# Fitting a minibinder to a helix-turn-helix protein

A binder at this site has to cover the greasy side chains of strands and loops while accommodating nearby arginines and exposed backbone groups. Burying carbon surface releases water, but a polar group that loses its water needs another partner. The target is a helix-turn-helix domain-containing protein from Actinomycetes, and the binder is a helical protein of 77 residues. Every structure and binding effect described here is a computed prediction, not a measurement.

Target sequence: MKAESRRAALTREELLALPAVIDLQTAARAFGMGRTKAYDLARAGEFPCRVLRINNIYHVPTAELLRVLGVSEDSTDPVDDGPER

Starting binder: SSEEEERKLKRKVLENLKNMRYIIDATPRKSPAMLRLRRAFKKLEKEFKSGKISAREALKIFYKIWEEFFEVAEKEQ

At the outset, the binder's helix 1 meets the target around Pro19, Ala20 and Val21, while helix 3 stretches from the target's Ala20 across Pro61 to Leu52. Each variant is built from the running best and compared with it.

## Helix 3 and the target's strands

What follows from mutating the binder's Tyr63 to Leu, Phe69 to Ala and Ala73 to Gly?

Result: Predicted affinity falls, and no reliable binding pose emerges. The original side chains rest on the target's Ala20, Ile54 and Leu52, respectively. Each replacement offers less surface, and glycine also tends to loosen helices, so several causes are plausible.

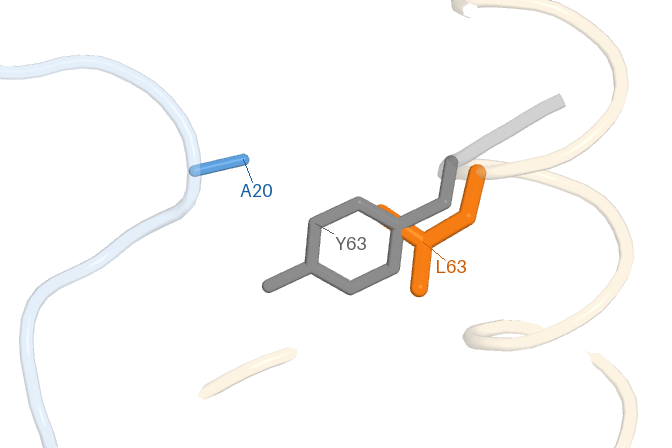
Tyr63 to Leu near target Ala20, overlaid on the earlier pose, with the old side chain gray, the new one orange and target residues blue. In every panel, a dashed line is a polar contact in that particular model; only those that persist from model to model count as bonds in the text.

What about Glu71 to Met with Gln77 to Val?

Result: Predicted affinity is essentially unchanged, and the starting design stays. Glu71 only grazes the target's Arg50, and methionine finds no lasting partner. Valine gives up Gln77's hydrogen bond to the backbone of target Arg53, which suggests that this bond is not essential.

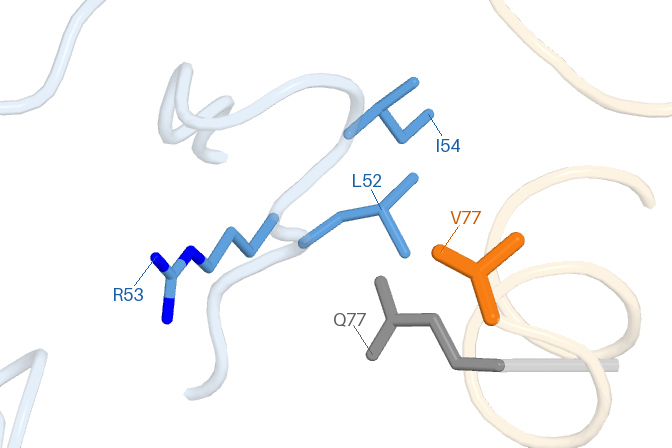
Gln77 to Val beside target Leu52, Arg53 and Ile54.

How does the binder respond to Met20 to Leu and Glu74 to Ile?

Result: The calculation favors this variant, which becomes the running best. Binder position 20 has no stable target contact in either form. Position 74 trades a salt bridge with target Arg50 for packing on Leu52, and the binder's Glu71 takes over the bridge, while its Asn16 loses contact with target Pro19. Adding nonpolar contact while keeping Arg50 paired may explain the gain, though neither mutation is tested alone.

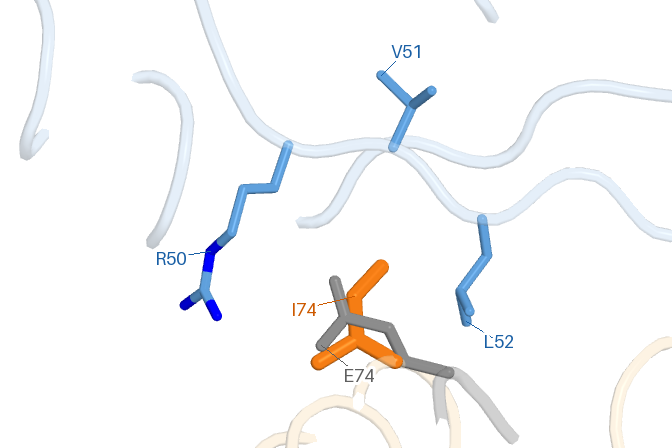
Glu74 to Ile beside target Arg50, Val51 and Leu52.

Where do Ala26 to Val, Phe70 to Tyr and Glu71 to Tyr lead?

Result: Predicted affinity falls sharply, with no dependable pose. In the running best, Ala26 skims the target's Ile54 and Asn55, Phe70 lies on its Arg50, Leu52 and Pro61, and Glu71 pairs with Arg50. A hydroxyl at position 70 may suit that largely nonpolar patch poorly, but the three mutations cannot be separated.

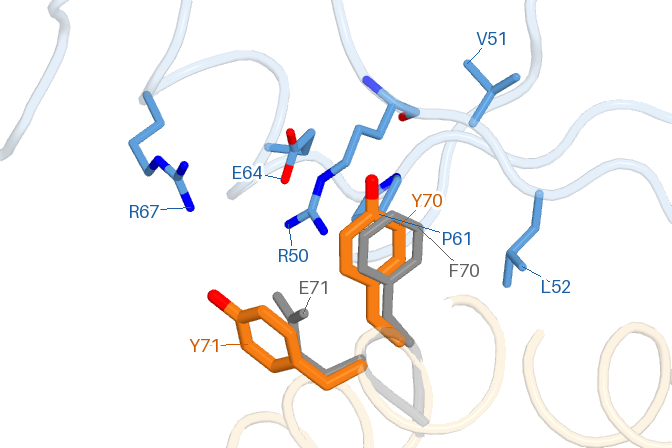
Phe70 to Tyr and Glu71 to Tyr, overlaid on the earlier pose near target Arg50, Leu52 and Pro61.

What is the effect of Lys12 to Gln, Glu71 to Arg and Ala73 to Val?

Result: This variant is strongly disfavored by the calculation and cannot be placed with confidence. Lys12, initially hydrogen-bonded to the backbone of target Leu16, has no steady partner by this stage. Arginine removes the acid paired with target Arg50, while valine puts a branched side chain where alanine already touches target Leu52. Crowding there is one possible cause.

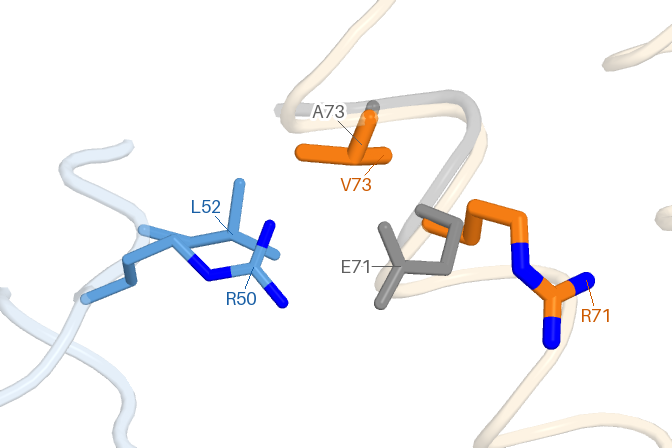
Ala73 to Val and Glu71 to Arg, overlaid on the earlier pose near target Arg50 and Leu52.

Suppose Tyr63 goes to Lys and Phe70 to Met?

Result: The pair is expected to reduce affinity greatly, and the pose becomes uncertain. The rings that cover the target's Ala20 and its Leu52–Pro61 patch both give way to flexible chains, one of them charged. Losing their broad, rigid surfaces probably matters.

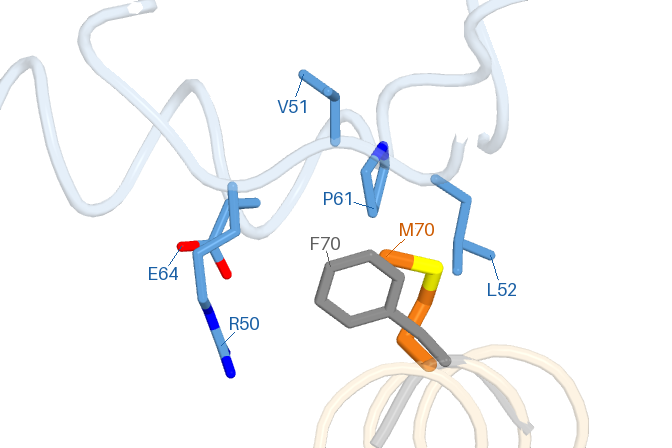
Phe70 to Met, overlaid on the earlier pose near target Arg50, Leu52 and Pro61.

And Asn19 to Ser, Phe70 to Trp and Ala73 to Val?

Result: Predicted affinity drops steeply, again without a trustworthy pose. The binder's Asn19 only brushes target Val21. The other mutations both enlarge side chains that already touch target Leu52, so together they may hold helix 3 off the surface.

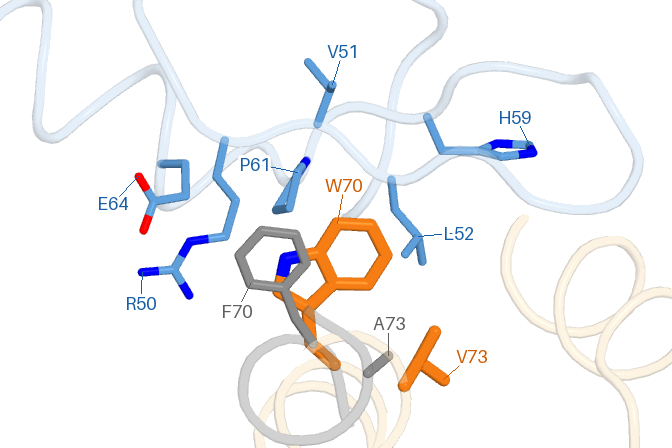
Phe70 to Trp and Ala73 to Val near target Leu52, His59 and Pro61.

How do Lys12 to Trp, Phe70 to Tyr and Ile74 to Met fare?

Result: The calculation heavily disfavors them and settles on no clear pose. Lys12 has no steady contact to lose, whereas Phe70 and Ile74 both lean on target Leu52. Tyrosine at 70 again accompanies a large loss, which raises suspicion without isolating it.

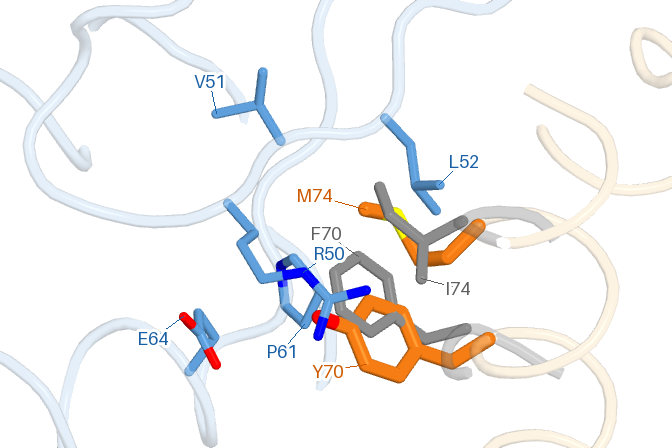
Phe70 to Tyr and Ile74 to Met near target Arg50, Leu52 and Pro61.

What happens with Asn16 to Trp, Phe70 to Ile and Ile74 to Val?

Result: Predicted affinity falls. Trp16 covers the target's Pro19 and Ala20 but lacks asparagine's hydrogen bond to the Ala20 backbone. Ile70 keeps target Arg50 and Pro61 but misses Leu52, which Val74 scarcely reaches. The binder also loses Ala73 on Leu52, Tyr63 on Ala20 and the Glu71 salt bridge. Uncovering Leu52 is a likely contributor.

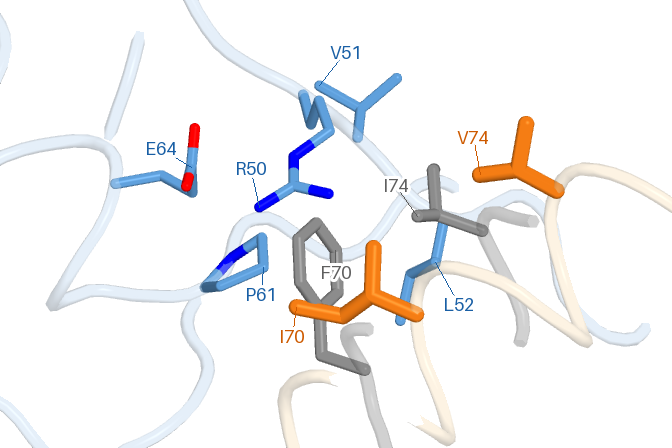
Phe70 to Ile and Ile74 to Val near target Arg50, Leu52 and Pro61.

## Around the target's Ala20 and Val21

What does Lys12 to Arg do by itself?

Result: It is expected to enhance affinity and joins the running best. Arginine lightly touches target Leu18, where lysine has no steady contact. Elsewhere, the binder's Tyr22 gains target His59 and its Phe70 gains target Glu64. Arginine's long reach may help seat helix 1, but so light a touch explains little.

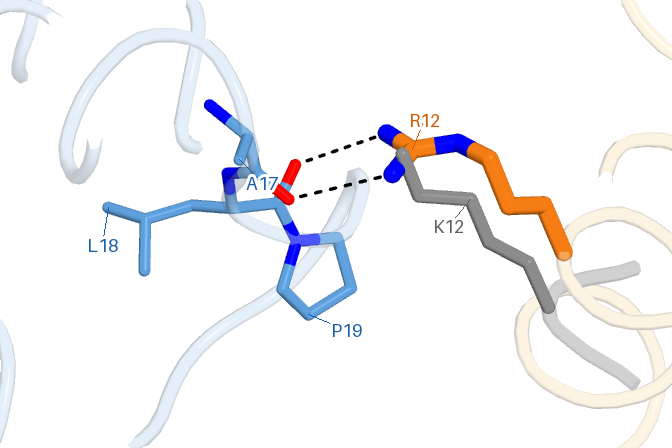
Lys12 to Arg beside target Ala17, Leu18 and Pro19.

What comes of Phe62 to Met, Trp66 to Ile and Glu71 to Arg?

Result: Predicted affinity rises, and all three are carried forward. Met62 lets go of target Ala20. Trp66 packs on target Val21 and Pro61 and hydrogen-bonds to the Ala20 backbone, whereas Ile66 simply packs on Ala20 and Val21. Arg71 abandons the salt bridge with target Arg50, but also removes a negative charge near target Glu64, and the binder's Glu67 takes up the bridge.

The binder's Asn16 now packs on Ala20 and its Asn19 bonds to the Val21 backbone, although the recent Tyr22 and Phe70 gains vanish, along with Phe70's contact with Arg50. Less bulk may let helix 1 settle closer. Arg71, earlier part of a disfavored variant, is evidently acceptable in this company.

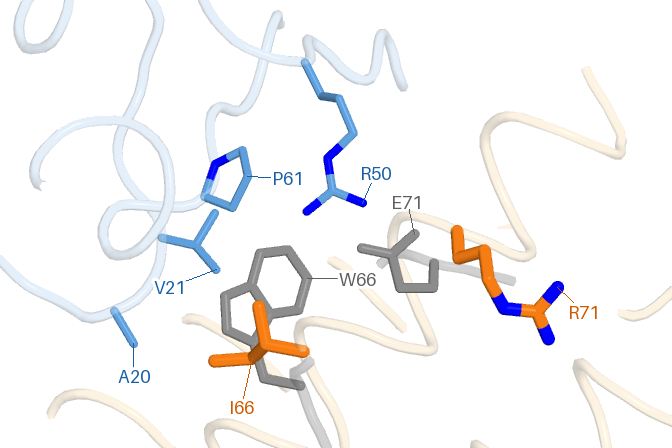
Trp66 to Ile and Glu71 to Arg near target Ala20, Val21, Arg50 and Pro61.

How about Asn19 to Tyr, Ala26 to Leu and Ile74 to Gln?

Result: The calculation disfavors this variant by a wide margin. Tyr19 trades the backbone bond to target Val21 for packing on Val21 and His59 and a hydrogen bond to His59, and Leu26 reaches target Ile54. However, Gln74 only grazes target Arg50, on which isoleucine packs. The binder's Ile23 shifts from Val21 to Ile54, and the Glu67 salt bridge disappears. The new contacts apparently cannot repay these losses.

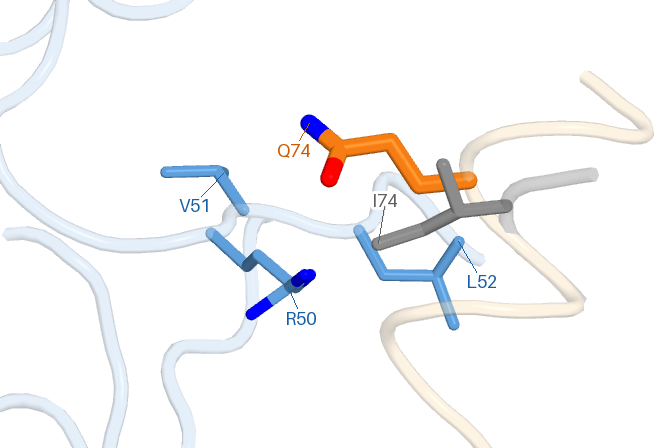
Ile74 to Gln beside target Arg50, Val51 and Leu52.

What if the only mutation is Ile66 to Asn?

Result: Predicted affinity falls a long way. Asparagine is similar in size but polar, and hardly touches the target's Ala20 and Val21. The binder also loses Asn16's packing on Ala20, Phe70's on target Val60, and the Glu67 salt bridge. Since both tryptophan and isoleucine serve here, the position seems to need nonpolar surface against Val21.

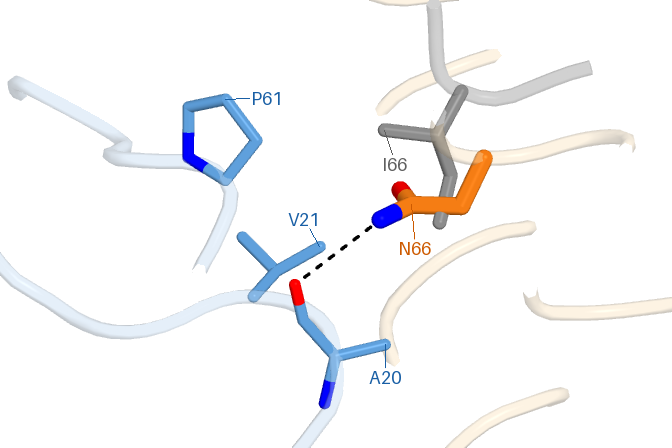
Ile66 to Asn near target Ala20, Val21 and Pro61.

## The center and edges of the interface

What do Lys43 to Arg, Leu59 to Asn and Ile61 to Arg bring?

Result: This variant is favored by the calculation and becomes the running best. None of these binder positions holds a steady target contact before or after. Elsewhere, the binder's Arg12 gains a hydrogen bond to the backbone of target Ala17 and its Tyr63 reaches target Ala63, while its Ile66 slips off Ala20. Any benefit is presumably indirect, perhaps through the arrangement of the helices.

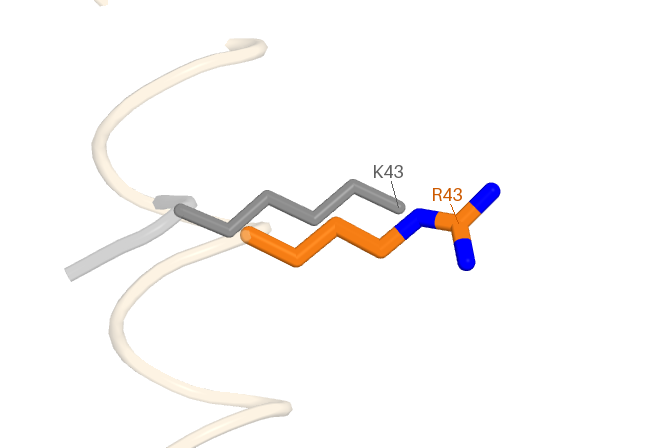
Lys43 to Arg, with no target residue close enough to be drawn.

How do Ile23 to Leu, Lys60 to Arg and Met62 to Phe compare?

Result: They are expected to reduce affinity substantially. Leu23 keeps the target's Val21 and His59 and adds Ile54, Arg60 stays out of contact, and Phe62 returns to target Ala20. Meanwhile the binder's Tyr63 leaves target Ala63 and the Glu67 salt bridge breaks. These changes do not readily explain so large a loss.

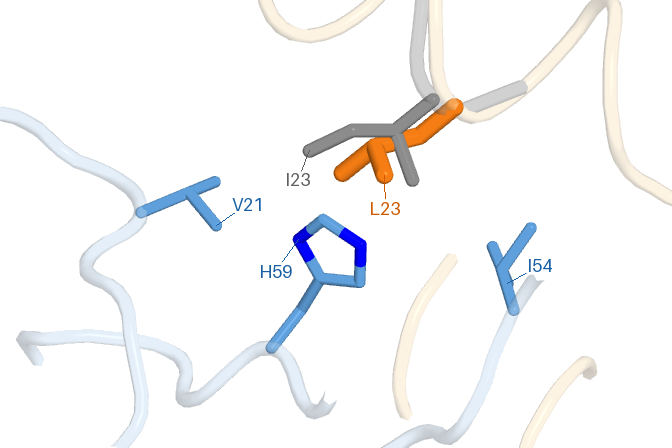
Ile23 to Leu beside target Val21, Ile54 and His59.

What does Phe70 to Gln do alone?

Result: Predicted affinity plunges, and no convincing pose remains. By now Phe70 touches the target's Val21, Leu52, His59, Val60 and Pro61, and a flexible amide is a poor substitute on such a surface. This isolated mutation marks Phe70 as an anchor, consistent with the earlier variants there.

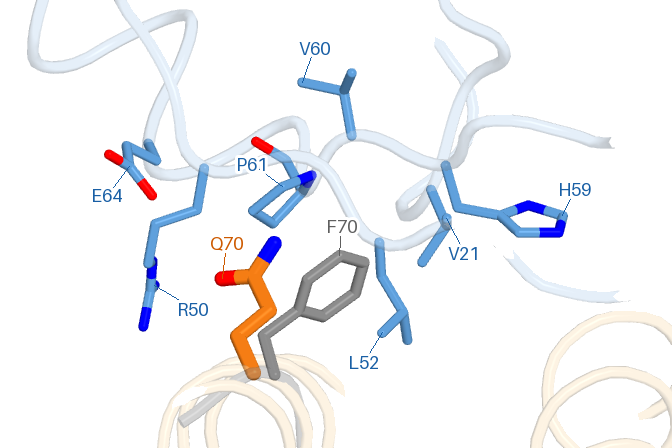
Phe70 to Gln, overlaid on the earlier pose among target Val21, Leu52, His59, Val60 and Pro61.

And Ala26 to Asp alone?

Result: The calculation is indifferent, so alanine stays. Both side chains merely skim the target's Ile54 and Asn55. At this edge, the new charge can probably remain in water.

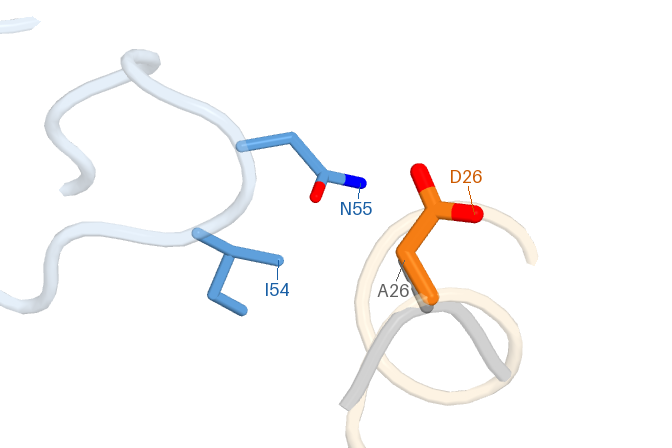
Ala26 to Asp beside target Ile54 and Asn55.

What follows from Tyr63 to Phe, Ile66 to Pro and Phe69 to Met?

Result: The variant is strongly disfavored by the calculation. Phe63 keeps target Ala20 but exchanges Ala63 for Pro19 and Thr62. Pro66 still touches target Val21, while Met69 gives up phenylalanine's contact with target Leu52. Despite new contacts elsewhere, the binder's Phe70 leaves Val21, its Asn16 stops packing on Ala20, and the Glu67 salt bridge is lost. Proline lacks a backbone NH and may distort helix 3, though it is not tested alone.

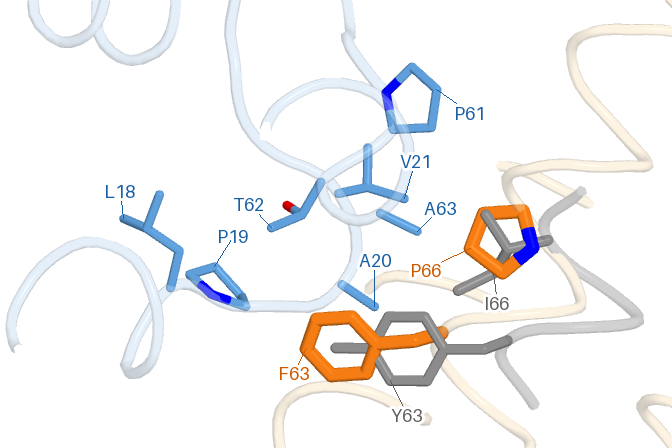
Tyr63 to Phe and Ile66 to Pro near target Pro19, Ala20, Val21 and Ala63.

## The whole interface

The best design overall carries Lys12 to Arg, Met20 to Leu, Lys43 to Arg, Leu59 to Asn, Ile61 to Arg, Phe62 to Met, Trp66 to Ile, Glu71 to Arg and Glu74 to Ile. The calculation favors it far above the start and models its interface confidently.

Final binder: SSEEEERKLKRRVLENLKNLRYIIDATPRKSPAMLRLRRAFKRLEKEFKSGKISAREANKRMYKIIEEFFRVAIKEQ

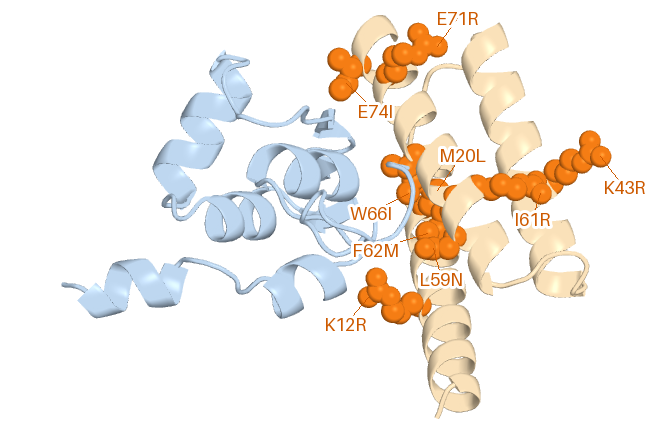
The final complex, with the target pale blue, the binder pale orange and side chains that differ from the start as orange spheres.

The predictions favor a nonpolar center built on the binder's Phe70 and Ile66, with its Ile23 also covering target Val21. Around target Leu52 they favor the binder's Phe69, a small Ala73 and Ile74, and against target Ala20 and Ala63 its Tyr63, although those positions change only in combination.

At the rim, the favored design reaches the target backbone with Arg12 at Ala17 and Asn16 at Ala20, and supplies an acid, here Glu67, for target Arg50. Binder positions 26 and 77 appear more forgiving. The predictions argue most clearly against polar amides at binder positions 66 and 70, and more tentatively against any other replacement for Phe70, extra bulk at 73 or proline within helix 3.